The target was an AMP-binding protein from Streptomyces, possibly a single domain of it.

Target sequence: MNHGDPRTLTFLFEECARRLPGHAALEFEGELLSYGELNRSASRLDHFLRNSGGVRPDDRVAILVRRPPDVVIAMLATLKAGGAYVPLDPDNPPGVTQRIVEDVAPKGVAVEHRAIVNTLMWRNS

Starting nanobody, numbered sequentially along the chain: EVQLVESGGGVVQPGGSLRLSCVASRITDSDYWMAWYRQTPGNQRDWLATITDDGKPNYADSVKGRFTVSRDNAKNTVYLQMNSLRPEDTALYYCRDIDNFYWGQGTLVTVSS

The predicted pose of the binder on its target:
């Protein structure tokens, strides 16, 4: 796999966001998110993951997030940071989730923050 | 397409202060995050500070307490106030729009006695 290839998923997504920022990229329960909105949120989370979360290329990032748009944002942000995402089922019992996190040994876990709309929290693993 | 122009660089003595500006053009609202980086020859760019769309700052440990980032949304401008400058702060300083891939051209800061 060639990092920096202009045909990588993140490059293609970013090209769409640049060319078609107002076009719908995601629908969720009657709400539309544009390419621009999605790219903005993912870029901000990518920035946080690398500069505050310490994510390096090829690190694993677990995603424990319920809302599908937030899952997509966390996945895109992880890919932008050069990492590999591991989606976790928020409906698993806490003990099951804890065991998976221990086995995967991710750099950290992205979770939703209830008190701050559109903000994801970072927890070191 | 966002265009970023840094300014305010110059030569200053150790212990001095300098304020950098980053003017963002073609932005239609204030819903952007801006970050400051610096680079010395042969090294990668180091992140220094970030300011959110609603004005919340965050700093690298190396500059915390000496540098302050702020924004003036009416002018689409982000500032970096640099106090207590040291010779190791000598670098090319860049702003970056976090939401996009563009960098400014940079403004040179030289701290020398």
């Amino acid at each position: 796999m060639n990092h920096g290839d202009p045909r990588t998923l993140t490059f293609l997504f970013e090209e769409c966001a640049r060319r078609l920022p107002g076009h719908a990229a995601l629908e969720f329960e009657g709400e539309l998110l544009s390419y621009g909105e999605l790219n903005r949120s993912a870029s901000r989370l990518d920035h946080f993951l690398r500069n505050s979360g310490g994510v390096r290329p090829d690190d694993r990032v677990a995603i424990l997030v319920r809302r599908p748009p937030d899952v997509v944002i966390a996945m895109l942000a992880t890919l932008k940071a050069g990492g590999a995402y591991v989606p976790l089922d928020p409906d698993n019992p806490p003990g099951v989730t804890q065991r998976i996190v221990e086995d995967v040994a991710p750099k950290g876990v992205a979770v939703e923050h209830r008190a701050i709309v559109n903000t994801l929290m970072w927890r070191n693993s | 397409e966002v265009q970023l122009v840094e300014s305010g660089g110059g030569v200053v003595q150790p212990g001095g202060s300098l304020r950098l500006s980053c003017v963002a053009s073609r932005i239609t609202d204030s819903d952007y995050w801006m970050a400051w980086y610096r680079q010395t020859p042969g090294n990668q760019r180091d992140w220094l500070a970030t300011i959110t769309d609603d004005g919340k700052p965050n700093y690298a440990d190396s500059v915390k307490g000496r540098f302050t980032v702020s924004r003036d949304n009416a002018k689409n401008t982000v500032y970096l106030q640099m106090n207590s400058l040291r010779p190791e702060d000598t670098a090319l300083y860049y702003c970056r729009d976090i939401d996009n891939f563009y960098w400014g051209q940079g403004t040179l800061v030289t701290v020398s006695s």

All structures and changes in binding described here were predicted by a computational model, and none was measured.

The first variant carried I98Y in the binder's CDR3, where isoleucine lay against the target's R44 and H47. In predicted binding, the advantage went to the starting design. The variant could not be placed reliably on the target, so its contacts were unknown, but the tyrosine ring was plausibly too bulky for this site.

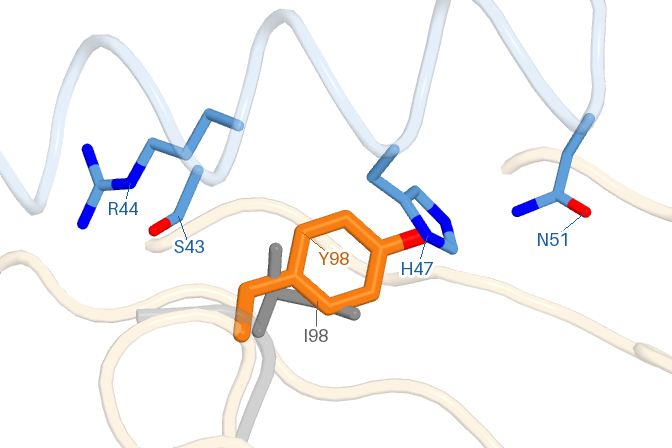
I98Y overlaid on the earlier pose near the target's R44 and H47, with the old side chain gray, the new one orange and target residues blue. Each close-up shows one of several predicted models, with close polar atoms joined by dashes; only those that persist from model to model count as bonds in the text.

D99R changed a CDR3 aspartate that formed a salt bridge with the target's R44, rested against R40 and hydrogen-bonded to N39 through its backbone. Predicted binding was reduced. No dependable pose emerged, but reversing the charge presumably replaced attraction to the two arginines with repulsion.

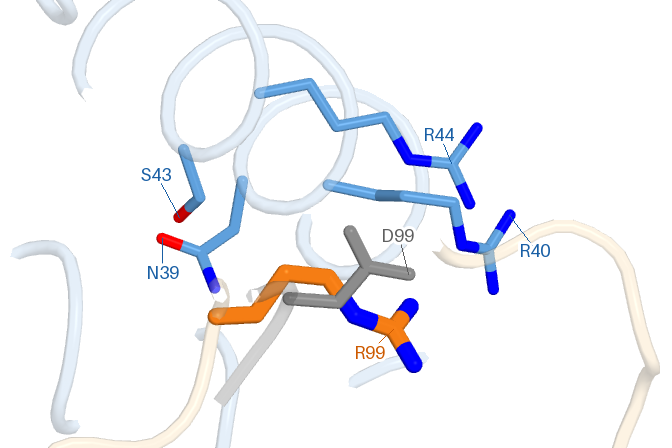
D99R overlaid on the earlier pose, near the target's N39, R40 and R44.

Y32R, D99S and F101L came together. The binder's Y32 grazed the target's R44, D99 paired with that same arginine, and F101 leaned on the target's E14. Modelled binding was worse than that of the starting design, and the pose was uncertain. Removing an acid and adding a base near an arginine-rich surface was a likely cause, though the mutations could not be separated.

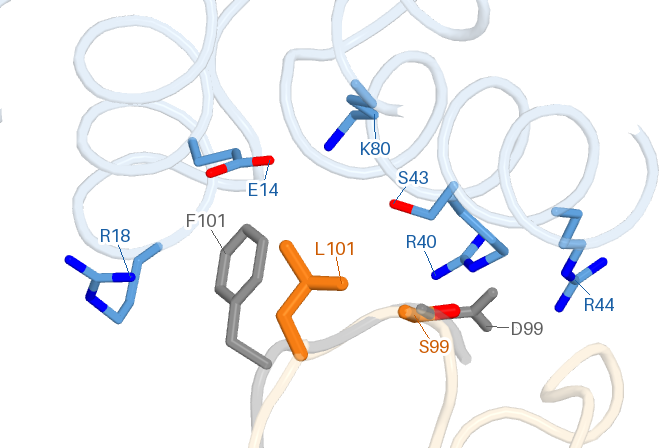
D99S and F101L overlaid on the earlier pose, with the target's E14, R40 and R44.

W33Q and I98L altered two hydrophobic residues that both lay against the target's R44, with I98 also reaching H47. This variant was expected to bind less well, and its placement was unresolved. Glutamine lacks tryptophan's broad face, and leucine branches at a different carbon from isoleucine, so either could have loosened the fit.

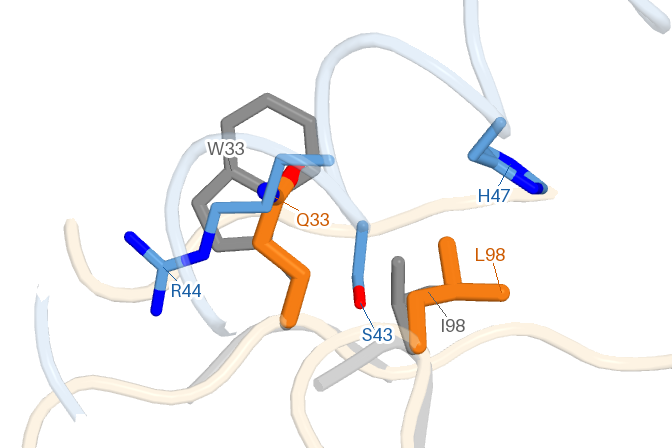
W33Q and I98L overlaid on the earlier pose, beside the target's S43, R44 and H47.

F101T replaced the CDR3 ring that leaned on the target's E14. The predicted advantage went to the variant, which became the best design so far. Threonine made no consistent contact with the target, so no new interaction explained the gain. A small polar residue may simply have suited the charged surroundings better than phenylalanine did.

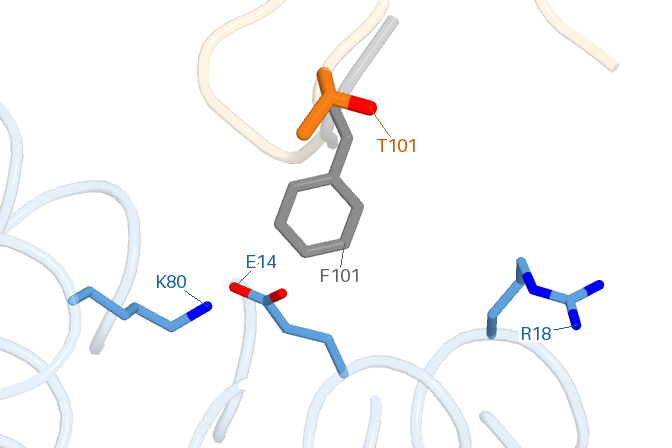
F101T near the target's E14, R18 and K80.

N58S and I98T were then made on that design. N58, in CDR2, hydrogen-bonded to the target's S52, while I98 covered the target's R44 and H47. Predicted binding fell sharply, and no trustworthy pose was found. Threonine keeps isoleucine's branching but is smaller and polar, so lost hydrophobic contact was one possible explanation.

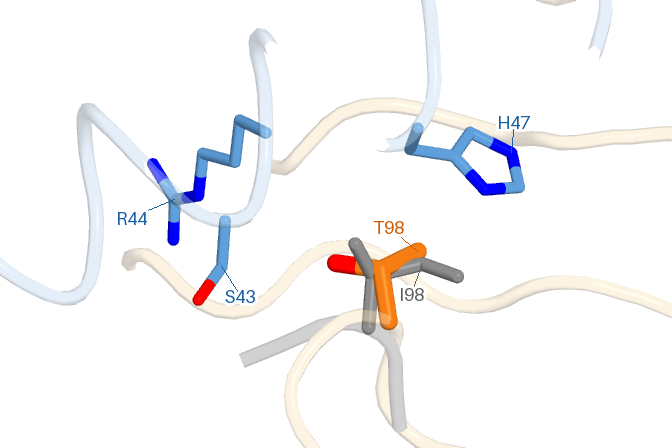
I98T overlaid on the earlier pose, beside the target's S43, R44 and H47.

The next variant combined P57G, I98R and the reversion T101F. Of the old residues, only I98 touched the target consistently, at R44 and H47. Modelled binding was far worse than that of the best design so far, with no settled pose. The variant probably suffered both from putting arginine next to the target's R44 and from undoing the earlier gain.

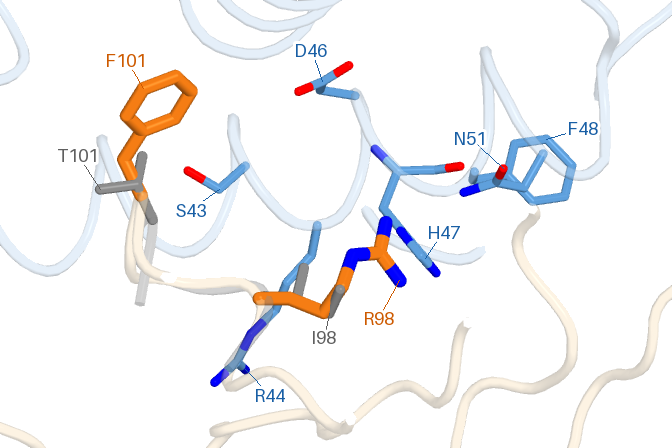
I98R and T101F overlaid on the earlier pose, with target residues including R44 and H47.

D31E and D53E lengthened two binder acids. D31, in CDR1, formed salt bridges with the target's R40 and R44, while D53, in CDR2, only brushed R44. The variant was predicted to bind about equally well and was not kept. E31 showed a backbone hydrogen bond to R44 in place of the salt bridges, and E53 remained peripheral. The tie suggested that those particular bridges were dispensable.

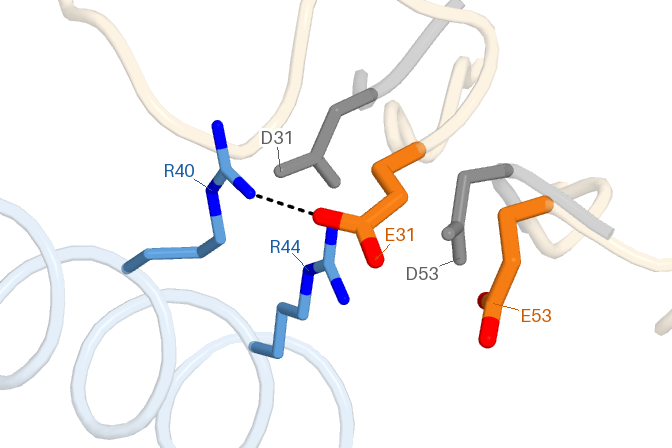
D31E and D53E beside the target's R40 and R44.

D53E was next paired with I98P, changing one residue at the fringe of the target's R44 and another pressed against R44 and H47. The best design so far held a large predicted advantage, and the variant's position was unclear. Proline, which restricts the backbone and offers less hydrophobic surface, was the likelier cause, since D53E had just been tolerated.

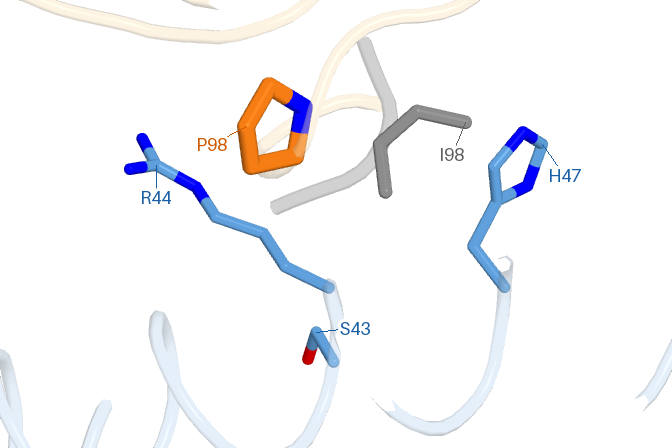
I98P overlaid on the earlier pose, near the target's S43, R44 and H47.

Y32L, R96P and I98L followed. The binder's Y32 skimmed the target's R44, R96 sat near the similarly charged target R50, and I98 contacted R44 and H47. Predicted binding was greatly reduced, and the pose was unreliable. Any relief of repulsion may have been outweighed by proline distorting the base of CDR3 or by leucine fitting poorly.

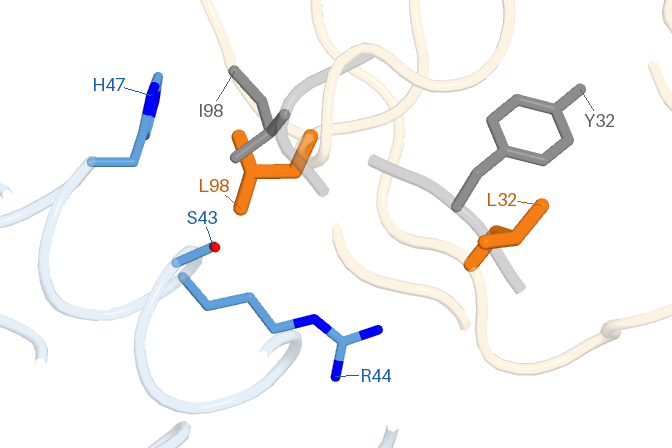
I98L and Y32L with the target's S43, R44 and H47.

A35D, T50V and D53E were tested together. The binder's T50 lay against the target's H47 and hydrogen-bonded to it, A35 just reached that histidine, and D53 grazed the target's R44. Modelled binding was worse than that of the best design so far, and no pose could be trusted. Valine could not keep the hydrogen bond, and aspartate may have put a charge in a cramped spot, but neither effect was isolated.

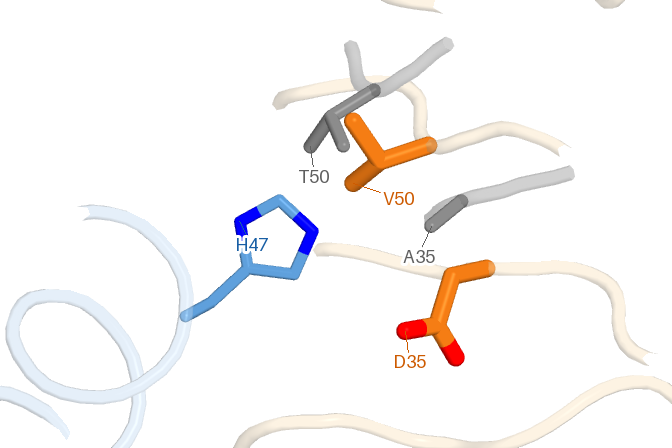
T50V and A35D around the target's H47.

Another variant joined D53E and N58S in CDR2, where D53 brushed the target's R44 and N58 hydrogen-bonded to the target's S52. It was expected to bind better and became the best design so far. E53 stayed marginal and S58 had no lasting contact, but the binder's W33 now also rested on the target's H47, which may have helped. Both mutations had appeared in losing variants, a reminder that a combination's outcome need not describe its members.

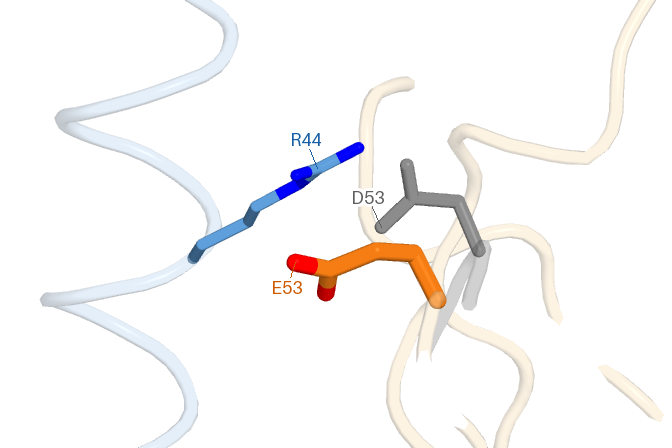
D53E near the target's R44.

E53W, S58L and D99Y introduced larger, less polar side chains. E53 hardly reached the target's R44 and S58 was free of the target, whereas D99 lay against the target's R40 and formed a salt bridge with R44. The prediction strongly favored the best design so far. The variant had no reliable placement, and losing the acid at position 99 was again a plausible cause.

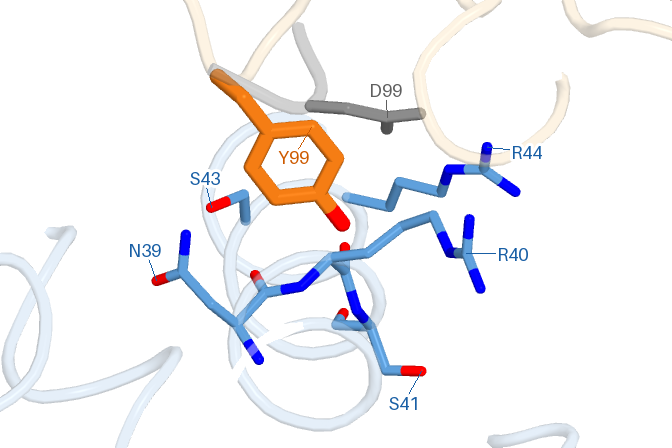
D99Y overlaid on the earlier pose, near the target's N39, R40 and R44.

Y32F, T50I and D99L each removed a polar group. Y32 grazed the target's R44, T50 hydrogen-bonded to the target's H47, and D99 engaged the target's R40 and R44. Predicted binding dropped steeply, and the pose was undetermined. Leucine could not pair with arginine, so this fitted the pattern at position 99, although the other mutations might have contributed.

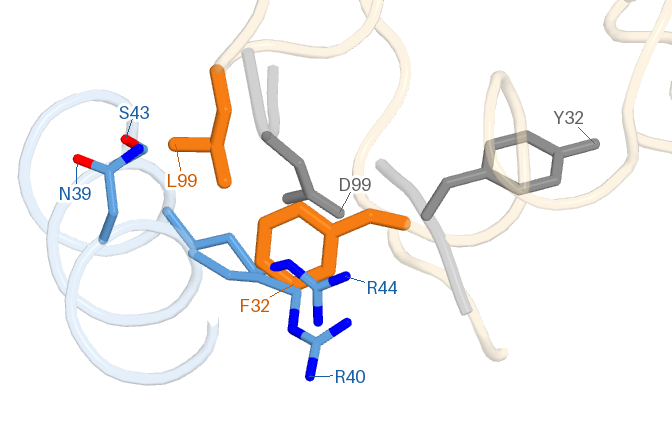
D99L and Y32F overlaid on the earlier pose, with the target's R40 and R44.

Y32I and E53Q changed two residues that only skirted the target's R44. Modelled binding was better than that of the best design so far, and both were carried forward. The new residues stayed peripheral, but the binder's I98 gained contact with the target's S43 and T101 with E14, while the binder's R96 came near the target's R50. The benefit may have come indirectly, from CDR3 settling differently.

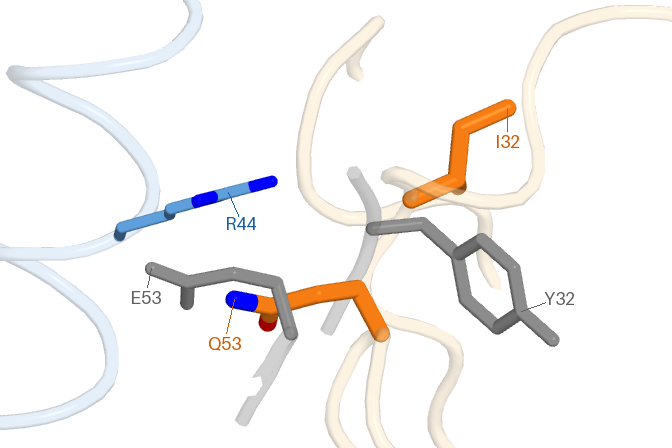
E53Q and Y32I beside the target's R44.

N100K altered a CDR3 residue that lightly touched the target's R18 and N39. The variant was predicted to bind worse and was dropped. Lysine found no steady partner, and the binder shifted: its W33 and W47 left the target's H47, and W33 met the target's F48. Repulsion between the lysine and the target's R18 could have driven the move.

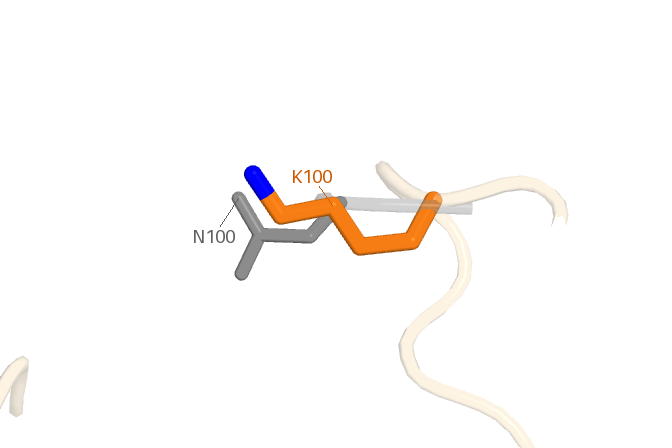
N100K, with the old binder laid onto the new pose and no target residue close enough to draw.

T50I, Q53E and R96H were made together. T50 touched and hydrogen-bonded to the target's H47, Q53 brushed the target's R44, and R96 lay near the target's R50. The predicted advantage went to the variant, which was kept. I50 still lay against H47 without the hydrogen bond, E53 stayed marginal, and H96 made no consistent contact. The binder's I98 gained a backbone hydrogen bond to the target's S43, while W33 lost contact with H47 and T101 lost a hydrogen bond to the target's R18. Relieving the repulsion between arginines may have helped, but no mutation could be credited alone.

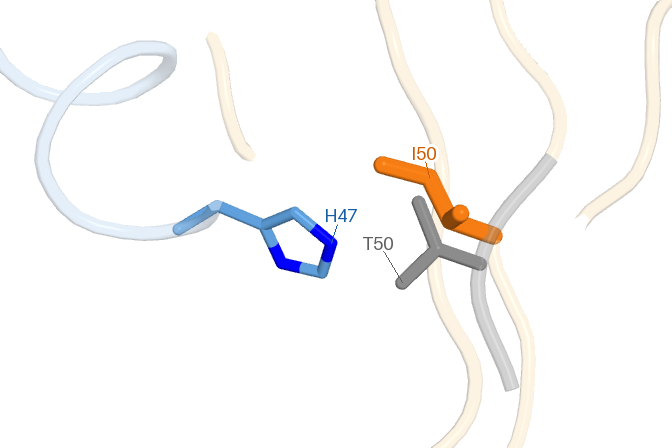
T50I against the target's H47.

That variant was the best overall, with a confidently modelled interface and far better predicted binding than the start. It carried Y32I, T50I, D53E, N58S, R96H and F101T.

Final sequence: EVQLVESGGGVVQPGGSLRLSCVASRITDSDIWMAWYRQTPGNQRDWLAIITEDGKPSYADSVKGRFTVSRDNAKNTVYLQMNSLRPEDTALYYCHDIDNTYWGQGTLVTVSS

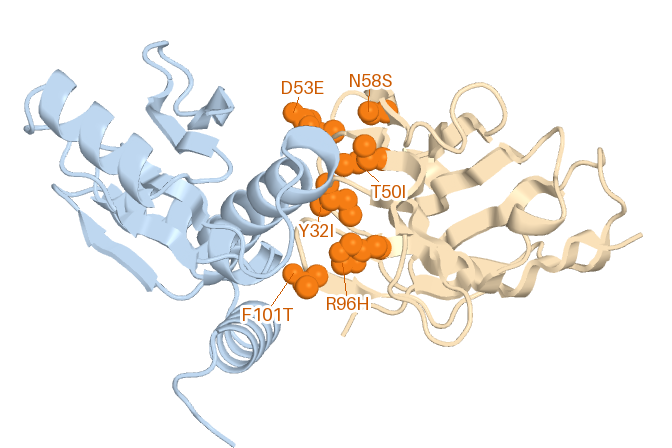
The final complex, with the target pale blue, the binder pale orange and side chains that differ from the start as orange spheres.

The predictions favored a binder that covered the target's helical surface around R44 and H47 with hydrophobic side chains and met its arginines with an acid. The binder's I98 lay across the target's S43, R44 and H47, and D99 formed a salt bridge with R44 while contacting R40 and N39. Every variant replacing either residue lost, although only I98Y and D99R were tested alone. Around this core, the binder's W33 and the backbone of D31 engaged R44, W47 covered H47 and N51, and position 50 could meet H47 with threonine or isoleucine.

At the edge, the predictions preferred small, polar threonine to phenylalanine at binder position 101. It ultimately touched the target's E14 and hydrogen-bonded to N39 and, through its backbone, R18, on which the binder's Y102 also rested. Binder positions 32, 53 and 58 tolerated some change. The predictions argued against added positive charge at positions 98 to 100 and, less directly, against proline in CDR3.